The target was the thioesterase domain-containing protein from Aquibium oceanicum.

Target sequence: MHGGMICTLADIGLGKAVRLLRNRDRPPDAAVTISATIQLDVSFCGRIGVGDFVCTQAIIKSMSRSLTFAQGELRVGDRTVATMQGVFKVIR

Starting minibinder sequence: GKILFVSALSEEELKKARELLDKYEETGDEDYLIEAAKEVAKLIKEKYGSPVNGLLTTLESPEGTKVTFAIFEALDEKGNVINREFLFFESN

Co-folded model of the target and the binder:
């Protein structure tokens, strides 16, 4: 599987999760926050093939009014295949 | 928690996955979450007759709230994405 495709999936997955979390307790009349990816580092340490199911468990290391810092790893089964960290900024 | 499928799969097709997600919510055992995602990937593979790559992302906030986002991509023989399905889950 192409490494760029994995990075794209990780970015979408983390970005959507960050958006869901930041908007979880939004009042009905408040504007929805939107975040953009500022940085995403993915370091591959294992092979990922077509048909593999990748699990990412990430934690937020810091969350401010405008920035979210997350890190975690990508796994296929019990095998770690990548480490990652990302920075997401509220843009709206 | 809240469970939202954005999928062409029917409610009957998703019955087993929903049962597994209910068990995850009841027990907190992440194996049920992973098994639910694998069940969805299997159903998508059967529906499109093609390999499926999946990414399950769990993100934990500093307060301990977990959100889960999953992407399932059906691929053609060249590795191009021919369909994409989503699962959203927020645990309390």
């Amino acid at each position: 599987m192409h490494g760029g495709m994995i990075c794209t999936l990780a970015d979408i997955g983390l970005g959507k999760a960050v958006r869901l979390l930041r908007n979880r307790d939004r009042p009905p009349d408040a504007a929805v926050t939107i975040s953009a990816t500022i940085q995403l580092d993915v370091s591959f340490c294992g092979r990922i093939g077509v048909g593999d199911f990748v699990c990412t468990q990430a934690i937020i290391k810091s969350m401010s009014r405008s920035l979210t810092f997350a890190q975690g790893e990508l796994r296929v089964g019990d095998r770690t295949v990548a480490t990652m960290q990302g920075v997401f900024k509220v843009i709206r | 928690g809240k469970i939202l499928f954005v999928s062409a799969l029917s409610e009957e097709e998703l019955k087993k996955a929903r049962e597994l997600l209910d068990k995850y919510e009841e027990t907190g055992d992440e194996d049920y979450l992973i098994e639910a995602a694998k069940e969805v990937a299997k159903l998508i593979k059967e529906k499109y007759g093609s390999p499926v790559n999946g990414l399950l992302t769990t993100l934990e906030s500093p307060e301990g709230t977990k959100v889960t986002f999953a992407i399932f991509e059906a691929l053609d023989e060249k590795g191009n994405v021919i369909n994409r399905e989503f699962l959203f889950f927020e645990s309390n």

Every structure and binding effect described here was computed rather than measured.

## Round 1: Gly54, Phe72, Leu75

Mutating the binder's glycine 54 to tyrosine, phenylalanine 72 to leucine and leucine 75 to lysine decreased predicted affinity. Gly54, in the binder's second strand, had formed backbone hydrogen bonds with target Asp52 and Val54. In its third strand, Phe72 had rested on target Phe53, and Leu75 had grazed target Val50. The variant could not be placed reliably, perhaps because tyrosine crowded the paired backbones. The starting design remained the parent sequence, the one on which new mutations were made.

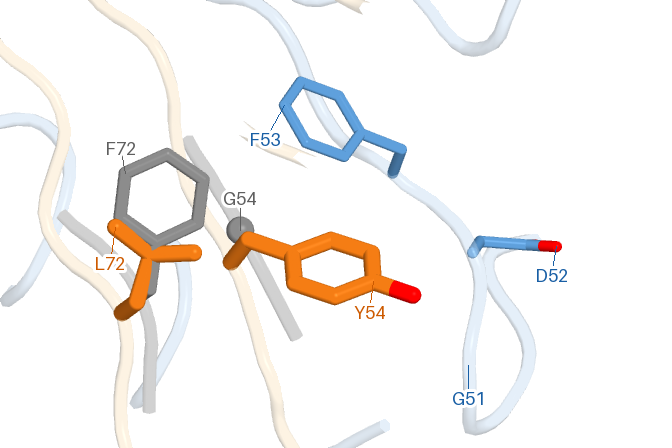
Glycine 54 to tyrosine and phenylalanine 72 to leucine, with old side chains gray, new ones orange, and target Gly51, Asp52 and Phe53 blue. In every panel, a dashed line is a polar contact in that particular model; the text goes by what most predictions agree on, which may be fewer bonds.

## Round 2: Ser61, Thr65, Glu90

Serine 61 to isoleucine, threonine 65 to methionine and glutamate 90 to tyrosine together lowered predicted affinity. The binder's Ser61 and Thr65 had touched target Leu21, while its Glu90 formed a salt bridge with target Arg24. No dependable complex emerged, so lost charge pairing and added bulk were only possible causes.

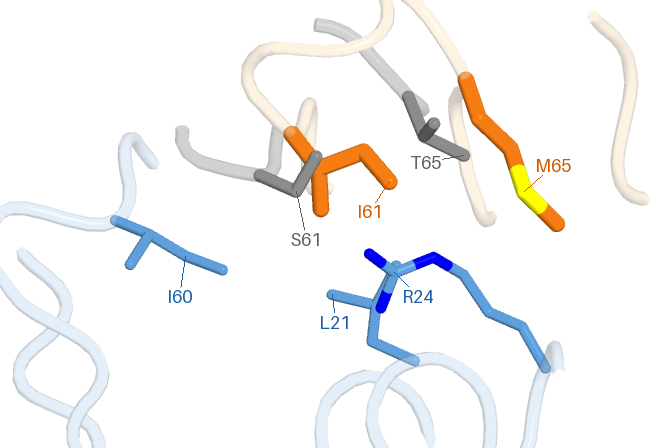
Serine 61 to isoleucine and threonine 65 to methionine, beside target Leu21, Arg24 and Ile60.

## Round 3: Ala37, Asn53, Leu56

With alanine 37 to glutamate, asparagine 53 to leucine and leucine 56 to threonine, predicted affinity fell. Binder Ala37, on the second helix, and Leu56, on the second strand, had both met target Phe53, and binder Asn53 had hydrogen-bonded to the backbone of target Gly51. The new arrangement was uncertain, but polar groups probably suited the aromatic patch poorly.

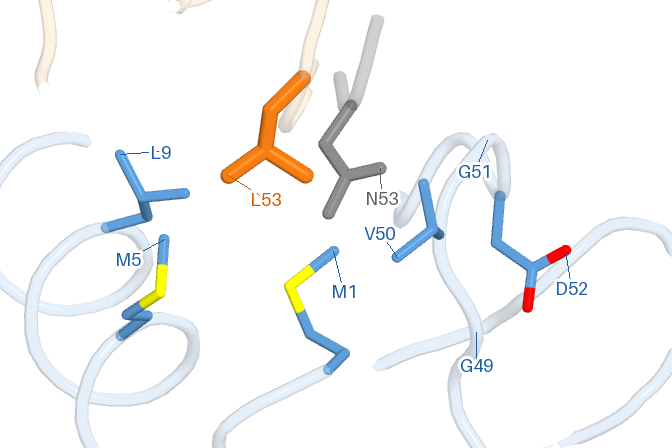
Asparagine 53 to leucine, near target Met1, Val50 and Gly51.

## Round 4: Val52, Leu56, Phe69

Changing valine 52 to histidine, leucine 56 to valine and phenylalanine 69 to leucine sharply decreased predicted affinity. Originally, Val52 had skimmed target Gly51 and Asp52, Leu56 had covered target Phe53 and Cys55, and Phe69 had leaned on target Lys16. Without a trustworthy model of the variant, the loss could not be traced to one mutation.

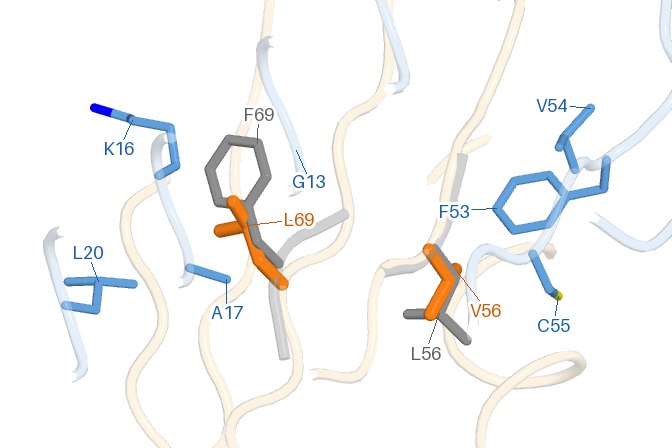
Leucine 56 to valine and phenylalanine 69 to leucine, with target Lys16, Phe53 and Cys55.

## Round 5: Ala37, Asn53, Val67

Alanine 37 to valine, asparagine 53 to leucine and valine 67 to phenylalanine brought a large decrease in predicted affinity. Binder Val67 had fitted against target Ala17 and Leu21, and binder Ala37 against target Phe53. Larger residues may have overfilled those spots, and leucine's side chain cannot hydrogen-bond as asparagine's can, but the binder's placement was unresolved.

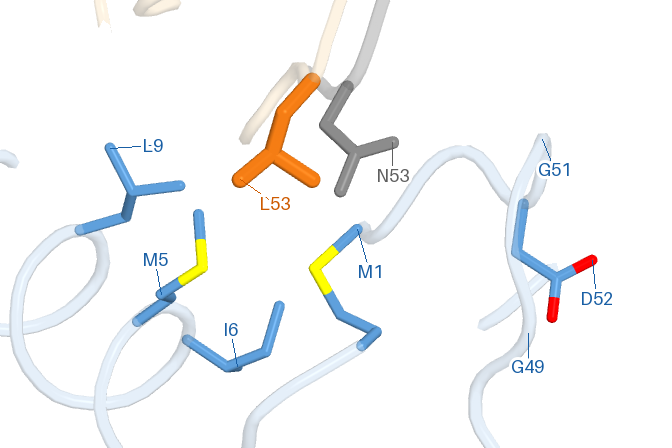
Asparagine 53 to leucine, among target Met1, Met5, Leu9 and Gly51.

## Round 6: Thr65

Threonine 65 to valine left predicted affinity essentially unchanged. The similarly shaped valine, on the third strand, kept threonine's contacts with target Leu21 and Arg24, suggesting that the hydroxyl contributed little. The mutation was not adopted in this round.

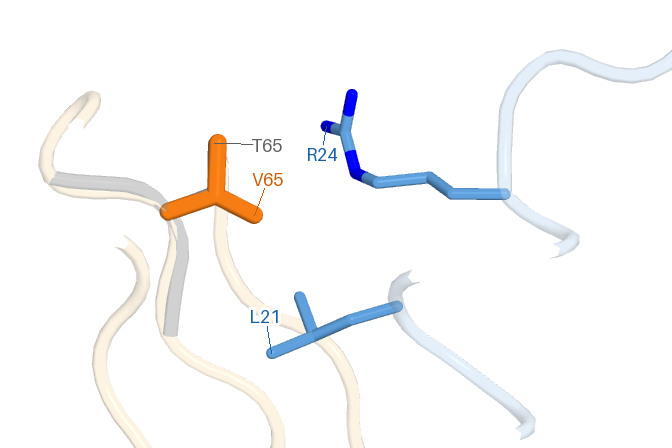
Threonine 65 to valine, next to target Leu21 and Arg24.

## Round 7: Leu59, Leu75, Ser91

After leucine 59 to glutamate, leucine 75 to valine and serine 91 to threonine, predicted affinity dropped. Binder Leu59 had nestled among target Ala17, Val18, Ala58, Ile59 and Ile60, whereas the other two positions had little or no contact. The variant gave no reliable complex, and the cost of burying a charge in that nonpolar pocket was the likeliest reason.

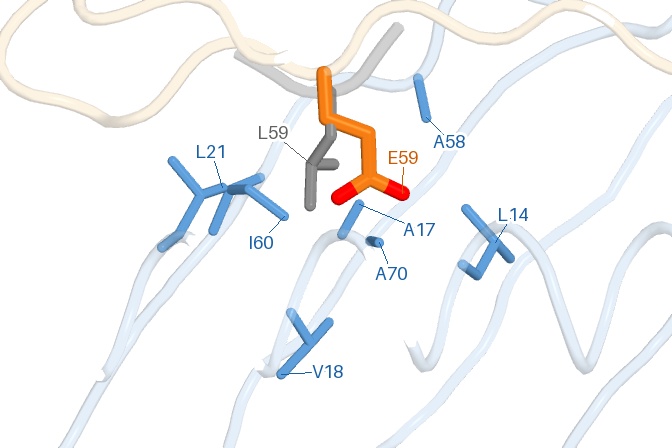
Leucine 59 to glutamate, with target Ala17, Val18, Ala58 and Ile60.

## Round 8: Ala37, Leu56, Val67

Combining alanine 37 to lysine, leucine 56 to glutamine and valine 67 to isoleucine decreased predicted affinity. The first two put polar side chains where nonpolar ones had met target Phe53, and the third added bulk near target Ala17 and Leu21. The new contacts could not be established, though the result again suggested that this patch favored a nonpolar pair.

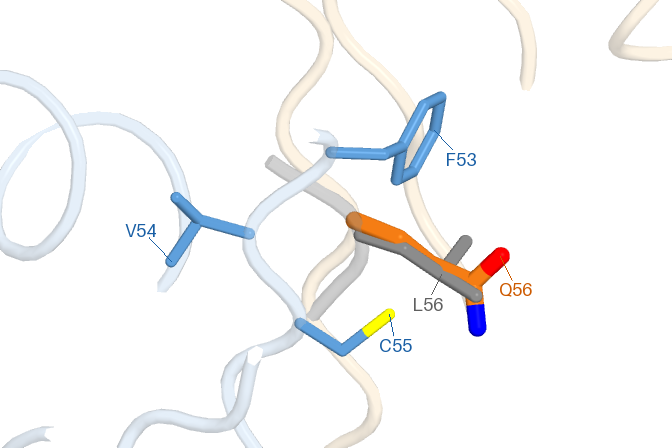
Leucine 56 to glutamine, alongside target Phe53, Val54 and Cys55.

## Round 9: Thr57

On its own, threonine 57 to histidine reduced predicted affinity. The threonine had reached from the second strand to target Gly13, Leu14 and Thr56, where a helix runs beside a strand. The mutant had no well-defined position on the target, plausibly because a ring was too large for that space.

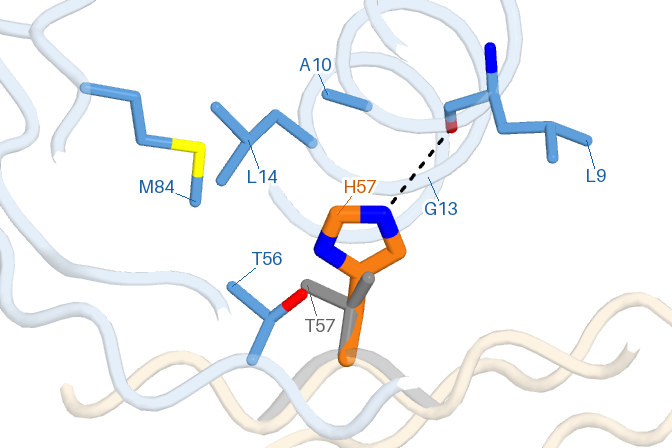
Threonine 57 to histidine, near target Gly13, Leu14 and Thr56.

## Round 10: Glu30, Asn53, Leu56

Glutamate 30 to tryptophan, asparagine 53 to leucine and leucine 56 to phenylalanine gave a decrease in predicted affinity. Binder Glu30 and Asn53 had hydrogen-bonded to target Gln57 and Gly51, respectively. Losing those bonds or crowding target Phe53 with another ring might have been responsible, but the modelled complex was too uncertain to tell.

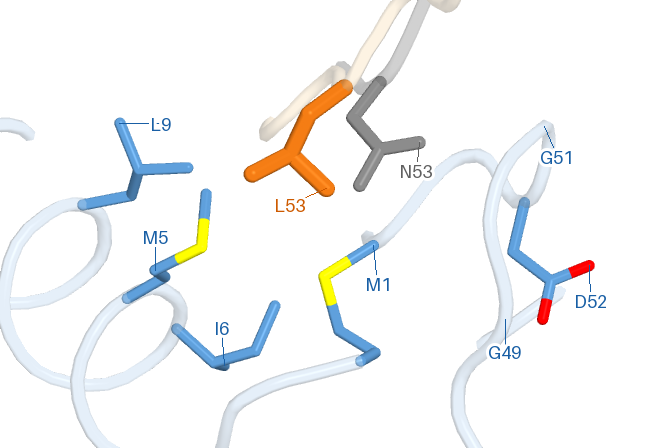
Asparagine 53 to leucine, beside target Met1, Gly51 and Asp52.

## Round 11: Glu60, Val67, Glu90

Mutating glutamate 60 to lysine, valine 67 to histidine and glutamate 90 to aspartate lowered predicted affinity. The backbone of binder Glu60 had paired with target Ala58 and Ile60, which lysine could in principle also do. No convincing binding geometry was found. Histidine may have fitted poorly against target Ala17 and Leu21, or aspartate fallen short of target Arg24.

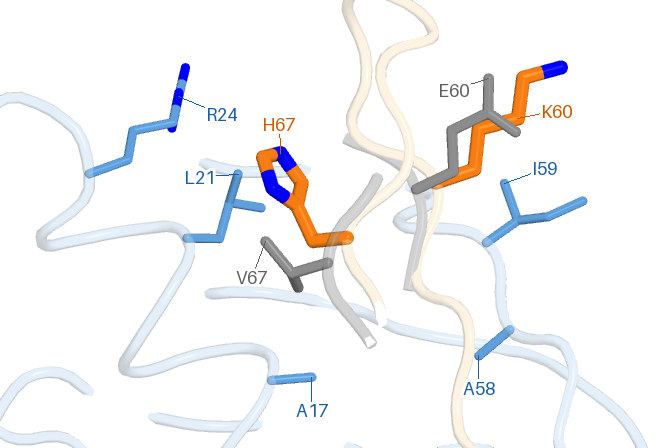
Glutamate 60 to lysine and valine 67 to histidine, with target Ala17, Leu21, Ala58 and Ile59.

## Round 12: Leu56, Glu60, Ser61

With leucine 56 to methionine, glutamate 60 to methionine and serine 61 to glutamine, predicted affinity decreased steeply. All three lay on the second strand, where the first two had bonded to the target's backbone and Ser61 had touched target Leu21. Flexible replacements may have seated this strand less well, although there was no reliable structure to show it.

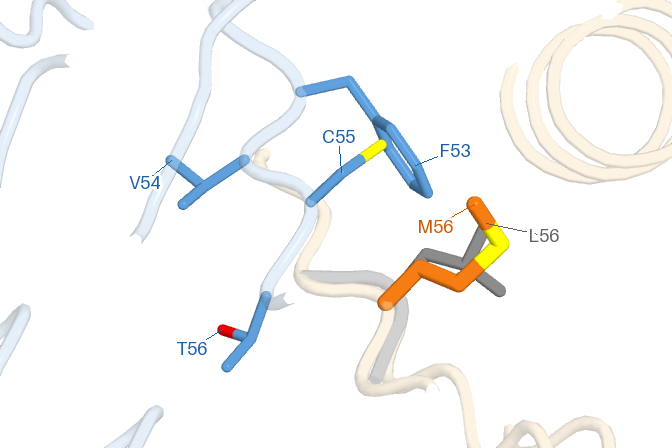
Leucine 56 to methionine, by target Phe53, Val54, Cys55 and Thr56.

## Round 13: Phe69

Phenylalanine 69 to valine greatly increased predicted affinity. This third-strand residue kept its contact with target Lys16 and added target Ala17. Elsewhere, binder Lys38, Glu60 and Val67 gained contacts with target Phe53, Ile59 and Leu20, respectively. In exchange, binder Pro51 left target Val50, and hydrogen bonds from binder Asn53 to target Gly51 and from binder Gly54 to target Val54 disappeared.

Valine is compact and favors strands, so it probably let the binder's sheet settle better against the target helix. Leucine here had accompanied other mutations in round 4, so that decrease had not shown a need for the ring. The Val69 variant became the parent sequence.

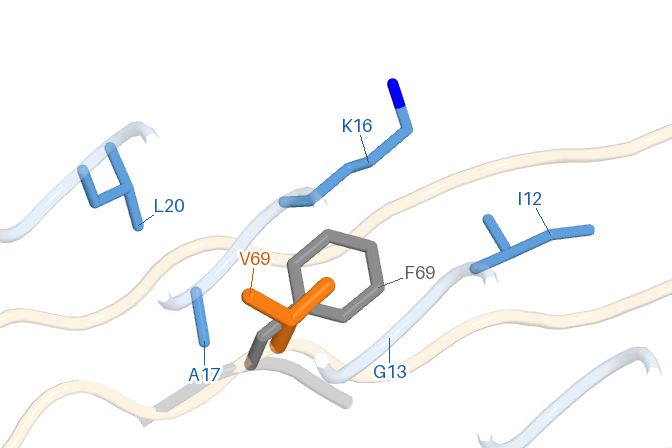
Phenylalanine 69 to valine, with target Gly13, Lys16, Ala17 and Leu20.

## Round 14: Phe88

Changing phenylalanine 88 to glutamate decreased predicted affinity. The ring, on the fourth strand, had lain against target Lys16 and Leu20. Glutamate still touched that leucine and formed a salt bridge with the lysine, while binder Phe86 gained target Ile12. An exposed charge pair competes with water, and it apparently did not repay the loss of a broad nonpolar surface.

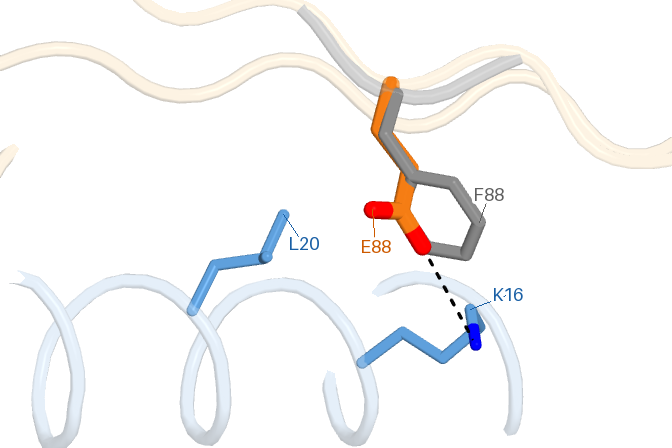
Phenylalanine 88 to glutamate, beside target Lys16 and Leu20.

## Round 15: Ile34, Ser61, Glu90

Isoleucine 34 to proline, serine 61 to glycine and glutamate 90 to serine caused a large fall in predicted affinity. Pro34 only brushed target Cys55, Gly61 scarcely reached target Leu21, and Ser90 lost the salt bridge to target Arg24. Binder Leu59 traded target Leu21 for Leu14, and binder Pro62 left target Ile60. Besides this thinner packing, proline may have disturbed the second helix.

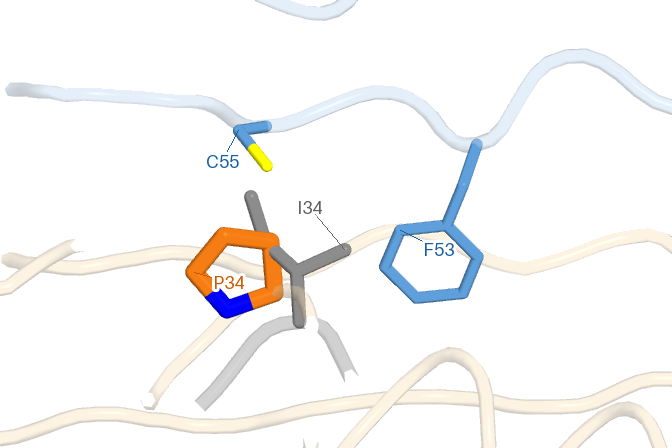
Isoleucine 34 to proline, near target Phe53 and Cys55.

## Round 16: Thr57, Thr58, Leu59

Together, threonine 57 to valine, threonine 58 to tyrosine and leucine 59 to isoleucine strongly decreased predicted affinity. Val57 retained threonine's contacts, and Tyr58 kept its backbone bonds while adding target Gln57. The new isoleucine, however, no longer reached target Val18, Leu21 or Ile59.

Binder Lys38 and Glu60 also lost their recent packing, although binder Asn53, Gly54 and Phe72 recovered earlier contacts. Poorer filling of the pocket at binder position 59 was a plausible cause, but that mutation was not tested alone.

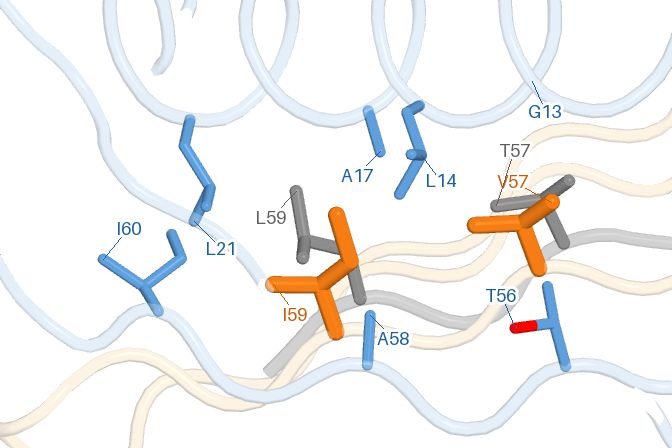
Leucine 59 to isoleucine and threonine 57 to valine, with target Gly13, Leu14, Ala17, Leu21 and Ile60.

## Round 17: Ala41, Gly54, Thr65

Alanine 41 to glutamine, glycine 54 to alanine and threonine 65 to valine raised predicted affinity. Where Ala41 had made no lasting contact, Gln41 extended from the second helix to touch target Phe53 and hydrogen-bond to the backbone of target Gly51. Ala54, replacing a by then loosely engaged glycine, paired with the backbone of target Asp52 and Val54 and also met target Phe53. Val65 kept threonine's partners.

Binder Ile34 gained target Phe53, binder Pro51 and Asn53 regained target Val50 and Gly51, and binder Glu60 lost target Ile59. Since Val65 had been neutral in round 6, the other two mutations seemed likelier contributors, though neither was isolated. All three entered the parent sequence.

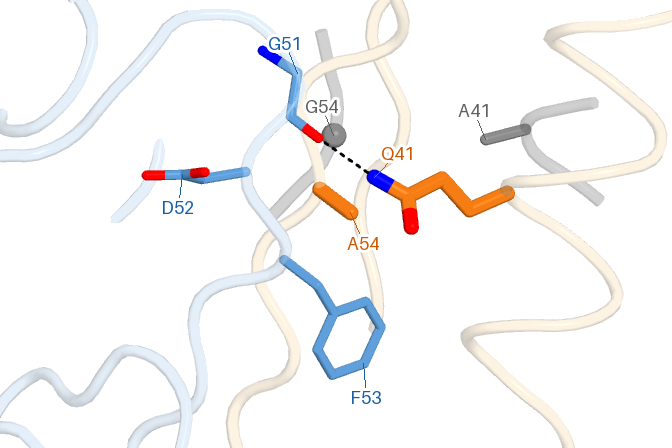
Glycine 54 to alanine and alanine 41 to glutamine, beside target Gly51, Asp52 and Phe53.

## Round 18: Leu4, Glu12, Ile71

With leucine 4 to threonine, glutamate 12 to glycine and isoleucine 71 to valine, predicted affinity increased. The first two positions had no consistent target contact before or after, and Val71 touched target Leu9 and Ile12 just as isoleucine had. Binder Glu90 picked up target Leu20, but the contacts did not clearly explain the gain. This variant became the parent sequence.

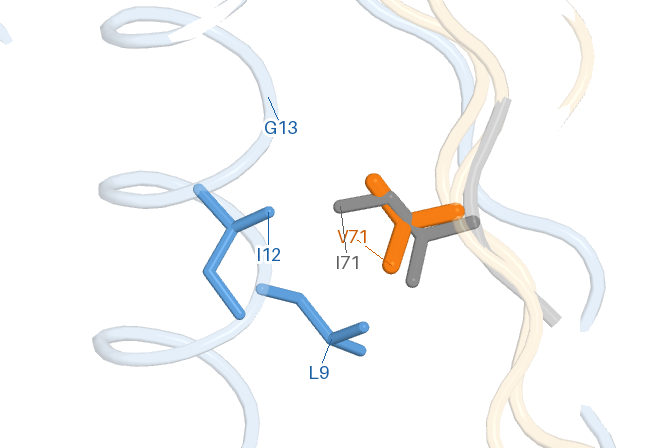
Isoleucine 71 to valine, near target Leu9, Ile12 and Gly13.

## Round 19: Gln41, Leu55, Glu73

Glutamine 41 to phenylalanine, leucine 55 to lysine and glutamate 73 to aspartate greatly decreased predicted affinity. Gln41 had bonded to the backbone of target Gly51 and Asp52, Leu55 had sat among target Leu9, Ala10, Val54 and Cys55, and Glu73 had touched target Leu9. The variant's placement was unreliable, possibly because it removed hydrogen bonds while putting a charge in a nonpolar site. It was not kept.

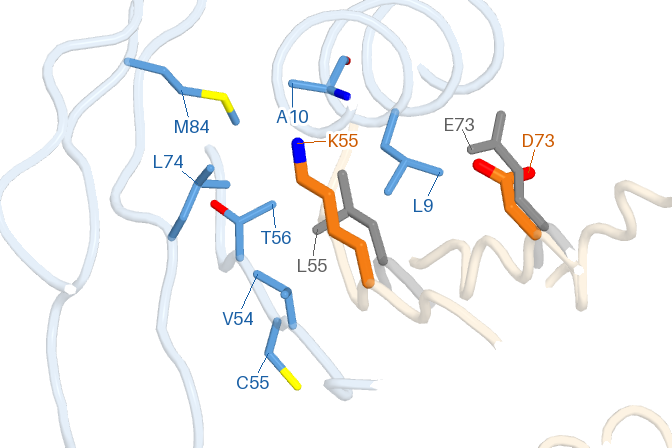
Leucine 55 to lysine and glutamate 73 to aspartate, overlaid on the parent sequence's pose, with target Leu9, Ala10, Val54 and Cys55.

## The final design

The best design came from round 18, with predicted affinity far above that of the start. It carried leucine 4 to threonine, glutamate 12 to glycine, alanine 41 to glutamine, glycine 54 to alanine, threonine 65 to valine, phenylalanine 69 to valine and isoleucine 71 to valine.

Final sequence: GKITFVSALSEGELKKARELLDKYEETGDEDYLIEAAKEVQKLIKEKYGSPVNALLTTLESPEGVKVTVAVFEALDEKGNVINREFLFFESN

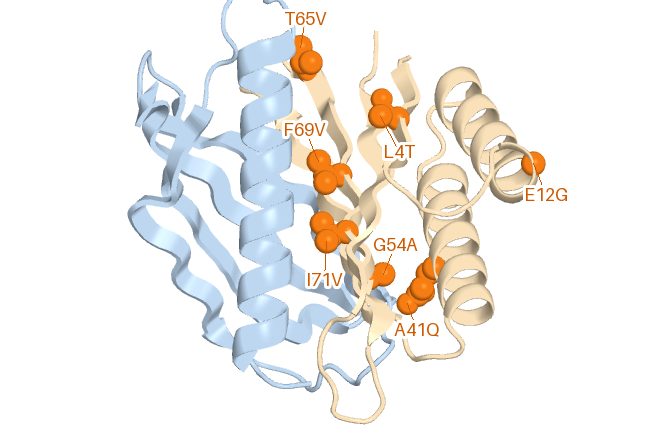
The whole final complex, with the target pale blue, the binder pale orange and side chains that differ from the start as orange spheres.

## What the predictions favored

The predictions favored a binder strand whose backbone, at positions 54, 56, 58 and 60, paired with the target from Asp52 to Ile60. Between those positions, binder Leu55, a compact Thr57 and Leu59 filled the largely nonpolar groove beside the target helix. Binder Ile34, Ala37, Lys38, Ala54 and Leu56 surrounded target Phe53, with binder Gln41 adding hydrogen bonds to the nearby target backbone.

Against the target helix, the best model placed valines at binder positions 65, 67, 69 and 71. Val69 had the clearest individual support, while threonine served equally at 65. At position 88, an aromatic ring was preferred to a salt bridge.

Single mutations argued against histidine at binder position 57, phenylalanine at 69 and glutamate at 88. Combined mutations, less conclusively, argued against charges at 37, 55 or 59, polar residues at 56, a large ring at 54, isoleucine at 59 and proline in the second helix.